Engineer: A phenylalanine juts from one end of this site, where a strand and a helix of the 63-residue minibinder both reach it. The target is the RsbT co-antagonist protein RsbRD N-terminal domain-containing protein from Desulfonauticus.

The target sequence: MKFYSLLKEKKKSILNEWFDDLLSSYPEESAQFFRSNPNQFTNPVGNTFRLNLEKIFDELLCEKCSEKLPEYVDGIVRIRSLQSFAPSMALIFVFSLKKVVWQNLRSEIKKYNLYEEYYTFVNKLDELIGLAFDLYMQCREQIWSQKANYMNSRVHKLLERAGLIKEVGEL

The starting binder: GKRKVEVEKIGRFYKIKVEKDGKELPALFPKPKDLEEDDPIFPMFLELNVELLEKPFEELEKQ

The two are predicted to dock like this:
């Protein structure tokens, strides 16, 4: 189909812009660090972002997404949820792809009248947003559980030191 | 077997070094906003970043 052939043709440009847009949520120093690639061991987060964005993009080119798509999305979402982003900011990278695709293909979409194909593609992104939200919520649940366990452990130790409870075992 | 993990704060970065089976994988991770080493979620941050370091190391051994 013409639209997906254009996506494949512009893949490198789209992925570079998508990556830069994801990095725009970080302070300049961090963004430049993630953008750099002096070797694969000094920039694992930036490498993970690039690899997973490419894997997600390739899945979106297929008529039927594979069972690996959640894994690729989770690889980005886990990192961002631990970086203290609000849900909207942690997931904004999924929303931004439609803008990046429009900016790269708007002339061809107009020339070849591919508005319906673009709309269908945007609907695939809506489904991806739902998946990313579910994965984000799983990450937040784990974070909240860790905070609750930490608080419970600290309160228990304070009560022991004050003599209000006895040491009954290990936490 | 077991791995050793060392963390050092260097400016706006955490330097995380993973030593496993005599090999060392040091990397710099930009410090997340408002995440300090005494934060209860710091162990989760550390675990994730160690996981990211180990993946490239495992792939090198296969080559």
């Amino acid at each position: 189909m013409k639209f997906y052939s254009l996506l494949k043709e512009k893949k490198k440009s789209i992925l570079n812009e998508w990556f830069d847009d994801l990095l725009s949520s970080y302070p300049e120093e961090s963004a430049q660090f993630f953008r750099s690639n002096p070797n694969q061991f000094t920039n694992p987060v930036g490498n993970t972002f690039r690899l997973n964005l490419e894997k997600i993009f390739d899945e979106l080119l297929c008529e039927k997404c594979s069972e690996k798509l959640p894994e690729y999305v989770d690889g980005i979402v886990r990192i961002r949820s631990l970086q203290s982003f609000a849900p909207s900011m942690a997931l904004i990278f999924v929303f931004s792809l439609k803008k990046v695709v429009w900016q790269n293909l708007r002339s061809e979409i107009k020339k070849y009248n591919l508005y319906e194909e673009y709309y269908t593609f945007v609907n695939k992104l809506d489904e991806l947003i739902g998946l990313a939200f579910d994965l984000y919520m799983q990450c937040r649940e784990q974070i909240w559980s860790q905070k609750a366990n930490y608080m419970n452990s600290r309160v228990h130790k304070l009560l022991e030191r004050a003599g209000l409870i006895k040491e009954v075992g290990e936490l | 077997g077991k791995r050793k993990v060392e963390v050092e704060k260097i400016g706006r970065f955490y330097k995380i070094k993973v030593e496993k089976d005599g090999k060392e994988l040091p990397a710099l991770f930009p410090k997340p906003k408002d995440l300090e080493e005494d934060d209860p979620i710091f162990p989760m941050f550390l675990e994730l970043n160690v996981e990211l370091l180990e993946k490239p190391f495992e792939e090198l051994e296969k080559q």

Analyst: That is the target's F41, in a mostly helical site. Every structure and binding outcome here comes from computation, with no laboratory measurement behind it. Mutations are all in the binder, and each mutant is compared with the parent, the best design so far.

Engineer: Binder M44 lies against the target's L82, Q142, I143 and Q146, and L60 against its F41. Should M44V with L60N be avoided?

Analyst: Yes, predicted binding drops, and the mutant has no reliable placement. Valine shortens one helix side chain and asparagine makes another polar, so either could weaken the hydrophobic contact.

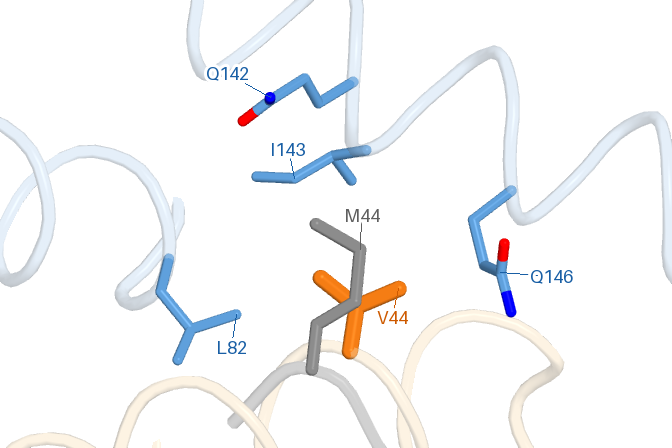
M44V beside target L82, Q142, I143 and Q146, with the old side chain gray, the new one orange and target residues blue. These views use one predicted model apiece and draw its polar contacts as dashes; the text follows the consensus of the predictions, so the two can differ.

Engineer: Strand residue L25 and helix residue P56 both touch target F41. Does L25V with P56W bind less or more avidly?

Analyst: More avidly, by prediction, so this becomes the parent. V25 keeps F41, while W56 spreads across the target's Q40, F41, P44, N47 and L51 and hydrogen-bonds to T48. The broad indole ring probably explains the gain, though the mutations aren't separated.

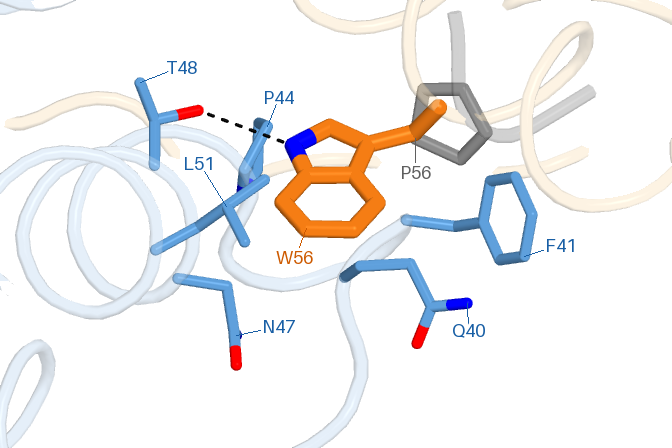
P56W with target Q40, F41, P44, N47, T48 and L51.

Engineer: Loop residue D34 has no steady target contact. Quick check on D34N: gain, loss or wash?

Analyst: A predicted wash, and the parent stays. N34 finds no steady partner either, so removing the charge seems to matter little.

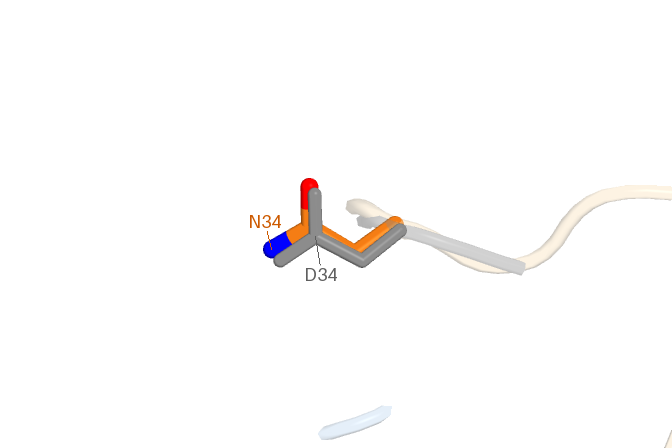
D34N, with no target residue near enough to draw.

Engineer: In this parent, M44 meets the target's Q142, I143 and Q146. Is binding worse or better with M44L?

Analyst: Worse, in the prediction. Leucine touches the same residues, so the contacts don't explain it. Methionine's flexible, unbranched chain may fit better, which would also agree with the valine result.

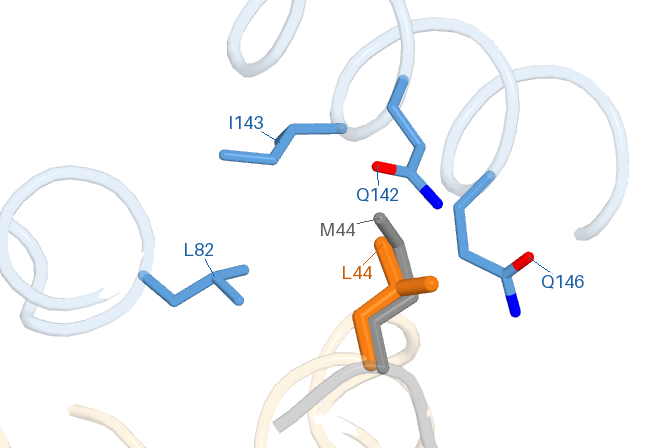
M44L with target L82, Q142, I143 and Q146.

Engineer: Helix residue L48 rests on the target's R78, I79 and L82. What is the net effect of L48H?

Analyst: A predicted net gain, which we carry forward. H48 keeps those neighbours, and binder P40 picks up target K147, although binder E51 loses its salt bridge to R78 and A27 loses target T42. A flat, polar ring may suit a patch where charged and hydrophobic side chains meet.

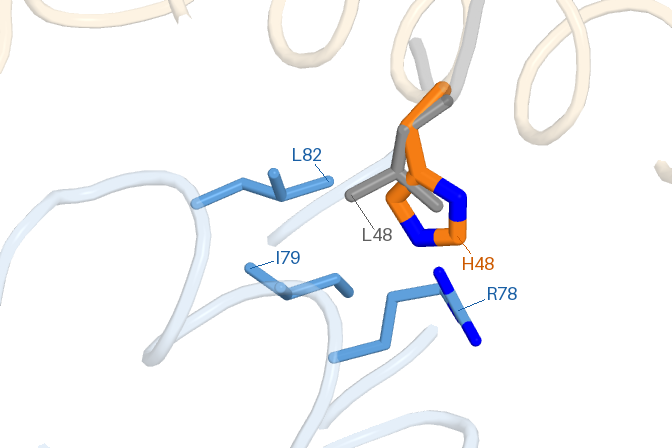
L48H with target R78, I79 and L82.

Engineer: Strand residue A27 touches target P44, and loop residue P32 touches target Q83. Should A27H with P32H be avoided?

Analyst: Yes, predicted binding drops sharply, and the binder can't be placed with confidence. Histidine may crowd the space that alanine occupies, or losing proline may loosen the loop.

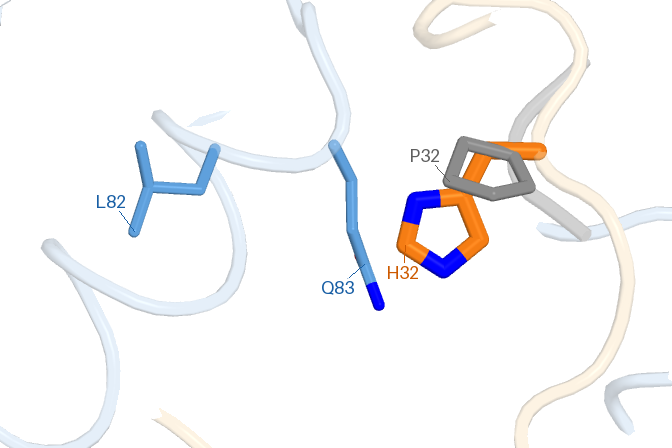
P32H laid onto the earlier design's pose, with target L82 and Q83.

Engineer: K55 has no steady partner. W56 covers the target's Q40, F41, P44, N47 and L51, hydrogen-bonding to T48 and the P44 backbone. Does K55H with W56L bind less or more avidly?

Analyst: Far less avidly, as modelled, with no dependable binding arrangement. Leucine lacks tryptophan's breadth and its hydrogen-bond donor, making it the likelier cause, though K55H may contribute.

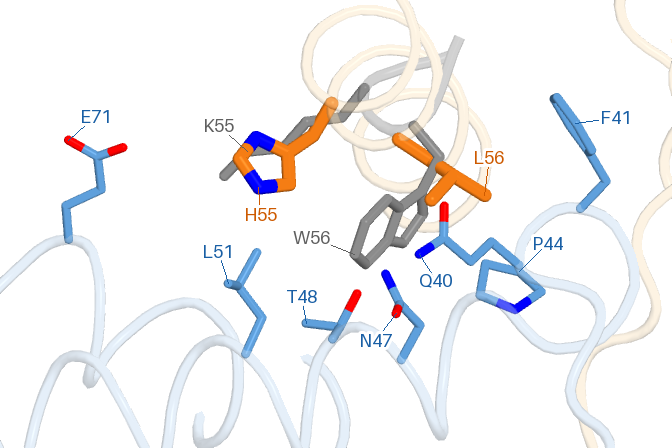
W56L and K55H with target Q40, F41, P44, N47, T48, L51 and E71.

Engineer: Loop residue K33 has no lasting target contact. K33E: gain, loss or wash?

Analyst: A large predicted loss, and the docking becomes uncertain. The contacts offer no explanation. Reversing the charge might repel the target's E29 or disturb the binder's own loop.

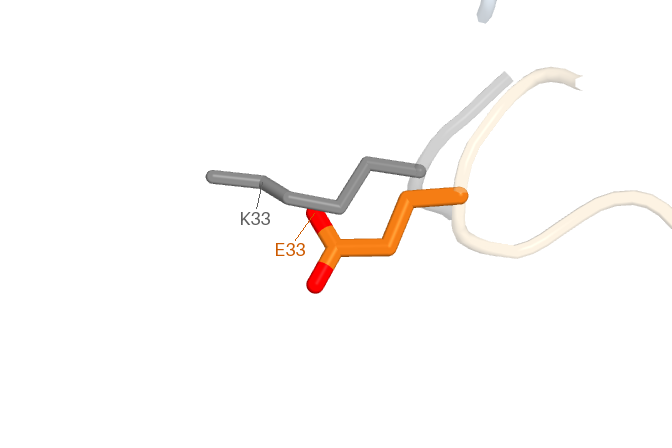
K33E, with no target residue close enough to show.

Engineer: With H48 in the parent, D34 grazes target S84. Is binding worse or better with D34N here?

Analyst: Neither; it is predicted to be about the same, so the parent stays. The similarly sized asparagine only brushes S84 too.

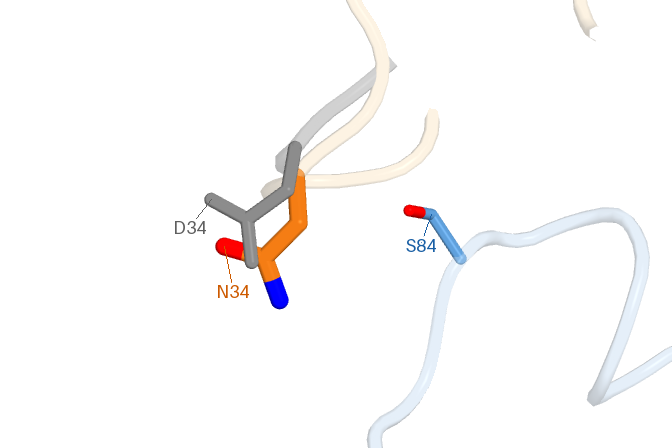
D34N beside target S84.

Engineer: Now pair D34N, at that faint S84 contact, with L53A, where the helix leucine touches target F41. What is the net effect?

Analyst: A net gain in computed binding, and both mutations join the parent. N34 settles against S84, A53 just reaches target P44, and binder K33 gains target P27. Since D34N alone is neutral, L53A or the pairing seems responsible. Less bulk may let the binder seat better.

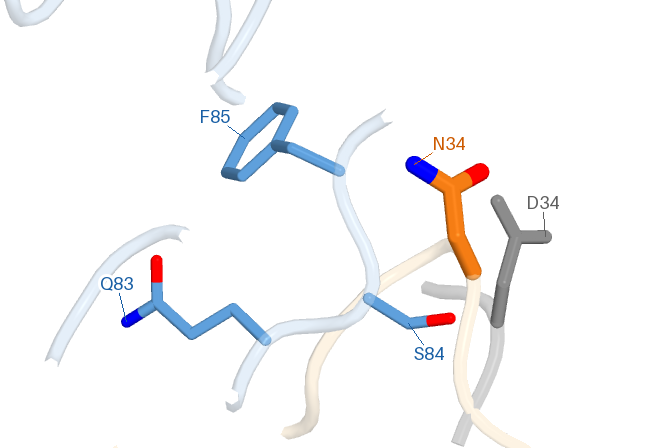
D34N with target Q83, S84 and F85.

Engineer: D21 sits in a loop without steady target contact. Should D21N be avoided?

Analyst: Not necessarily; it is predicted to be neutral, and the parent is unchanged. N21 also stays clear of the target, so its charge probably counts for little.

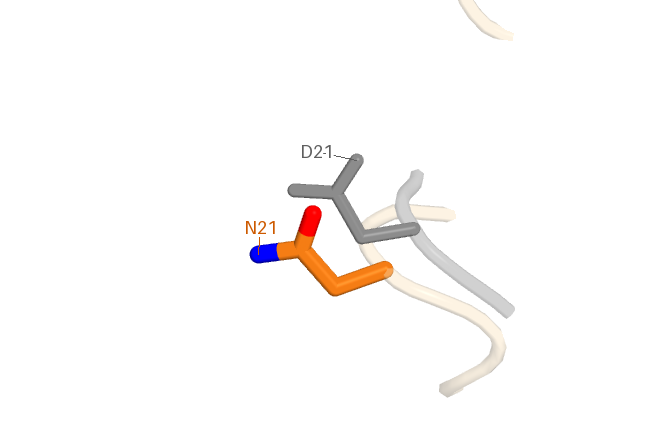
D21N, with no target residue within drawing range.

Engineer: Strand residue F13 touches target F33. W56 meets the target's P44, N47 and L51, with both its hydrogen bonds. Does F13I with W56V bind less or more avidly?

Analyst: Much less avidly, the prediction says. I13 loses F33, V56 touches Q40 and P44 without hydrogen bonds, and binder R12 leaves target E29. Both aromatic rings go at once, so either loss could matter.

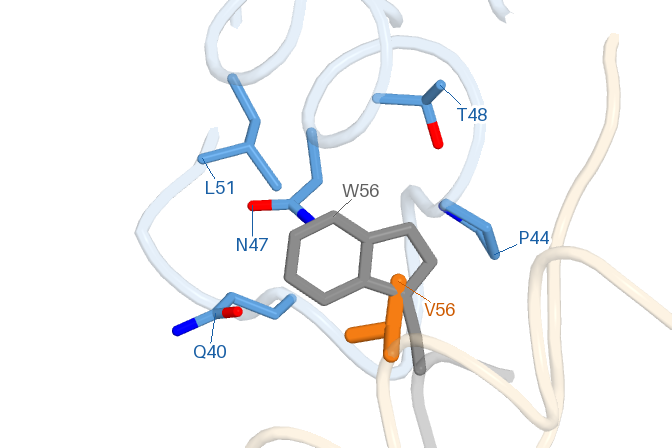
W56V with target Q40, P44, N47, T48 and L51.

Engineer: H48 lies on the target's R78, I79 and L82, and W56 has those same contacts. H48L with W56V: gain, loss or wash?

Analyst: A large computed loss. L48 keeps its neighbours and binder E51 regains its salt bridge. V56 touches the target's Q40, F41, P44 and N47, but misses L51 and both hydrogen bonds. Leucine has already fared worse than histidine at 48, and valine probably adds to the cost.

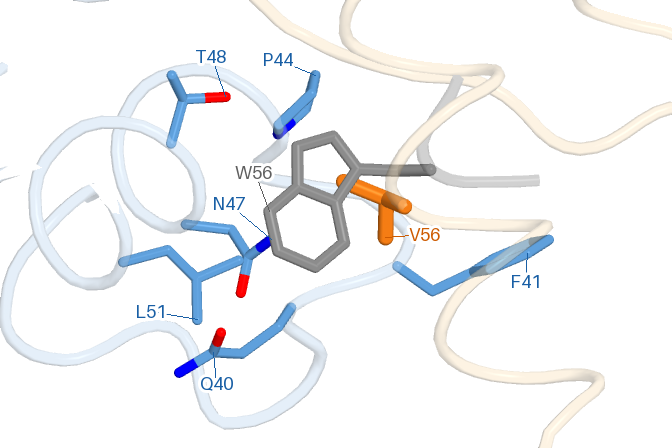
W56V with target Q40, F41, P44, N47, T48 and L51.

Engineer: Strand residue E19 has no steady partner, and helix residue N49 skims target V45. Is binding worse or better with E19T and N49S?

Analyst: Better, by prediction, giving a new parent. Neither new residue holds a target contact, so the interface doesn't show why. Threonine generally suits strands, and serine might ease crowding near V45.

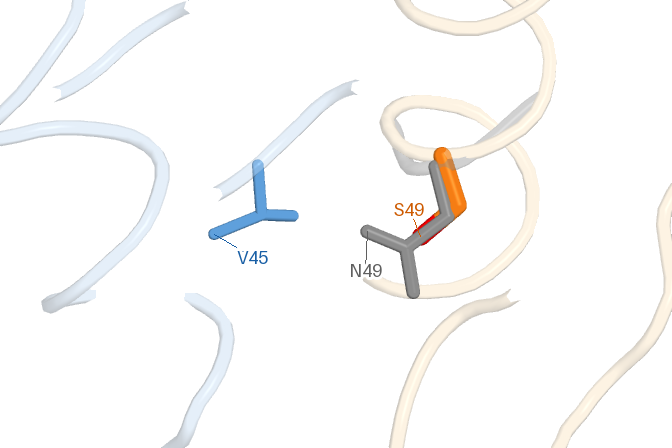
N49S beside target V45.

Engineer: H48 touches the target's R78, I79 and L82, and its helix neighbour L52 touches I79. What is the net effect of H48T with L52Y?

Analyst: A predicted net loss. T48 gives up I79. Y52 reaches the target's V45, T48, G75 and I79, hydrogen-bonding to the backbones of the last two, but binder P30, K33 and P40 each lose a contact. The tyrosine may shift the binder, or histidine's ring may be missed.

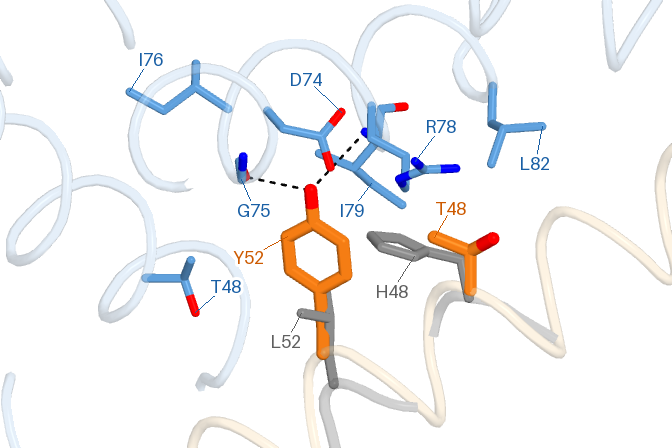
L52Y and H48T with target T48, D74, G75, I76, R78, I79 and L82.

Engineer: Strand residue F29 sits on the target's P44 and V45, and A53 lightly touches P44. Should F29Y with A53V be avoided?

Analyst: Yes, predicted binding falls steeply. Y29 keeps only V45, while V53 presses on P44. Binder K15 and P26 now meet target F41, and V25 loses it. That suggests the added bulk displaces the strands, though neither mutation is isolated.

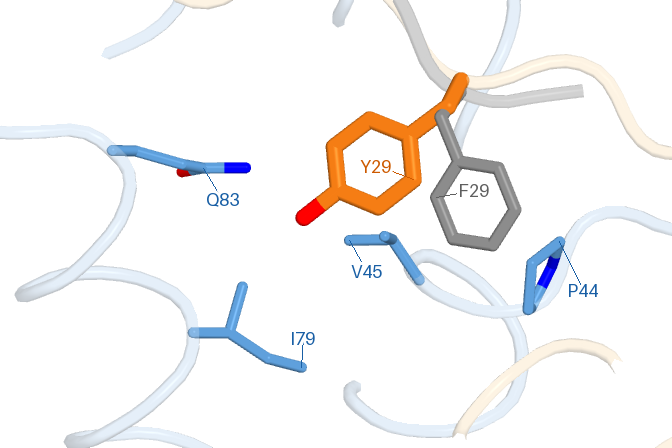
F29Y with target P44, V45, I79 and Q83.

Engineer: In the loops, R12 forms a salt bridge with target E29, and N34 touches target S84, hydrogen-bonding through its own backbone. Does R12L with N34Q bind less or more avidly?

Analyst: Less avidly, as modelled. L12 still touches E29 but cannot pair with its charge. Q34 reaches the target's Q83, S84 and F85, with a hydrogen bond to Q83's backbone replacing the one to S84. The lost salt bridge may outweigh that wider reach.

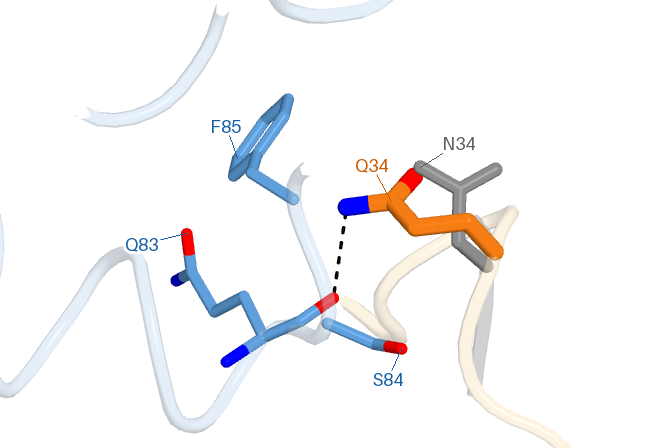
N34Q with target Q83, S84 and F85.

Engineer: Which design comes out best overall?

Analyst: The parent carrying E19T, L25V, D34N, L48H, N49S, L53A and P56W. It is predicted to bind far better than the start, with a confidently modelled interface.

Its sequence: GKRKVEVEKIGRFYKIKVTKDGKEVPALFPKPKNLEEDDPIFPMFLEHSVELAEKWFEELEKQ

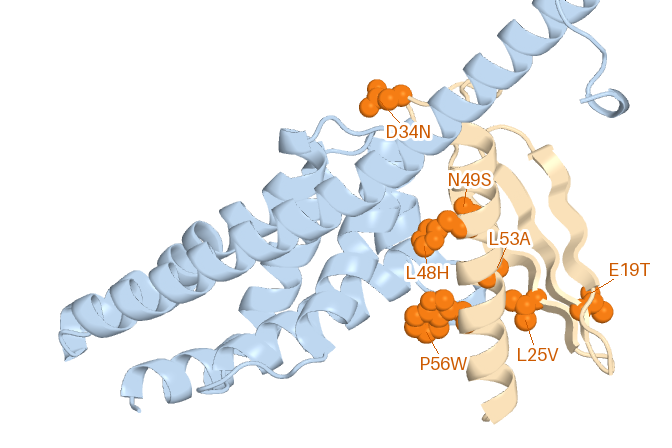
The final complex, with the target pale blue, the binder pale orange and side chains that differ from the start as orange spheres.

Engineer: So what does this target want from a binder?

Analyst: The predictions favor a helix with tryptophan at 56, covering the target's F41, P44, N47 and L51 and hydrogen-bonding to T48. They favor histidine over leucine at 48, against target R78, I79 and L82, and methionine over leucine at 44, against target L82, Q142, I143 and Q146. Loop lysine 33 is preferred to glutamate.

The evidence is less direct elsewhere, because mutations come in pairs. The favored design has phenylalanines at 13 and 29, on the target's F33 and its P44 and V45 respectively, and arginine 12 paired with target E29. Aliphatic side chains at 25 and 60 meet target F41, and leucine 52 meets target I79. Positions 27, 49 and 53 are small, with proline at 32.

The predictions argue against shrinking 56, branching 44 or reversing the charge at 33, and more tentatively against adding bulk around target P44. Extra contacts alone are a poor guide, since the mutants carrying Y52 and Q34 reach more target residues at those positions yet are predicted to bind less well.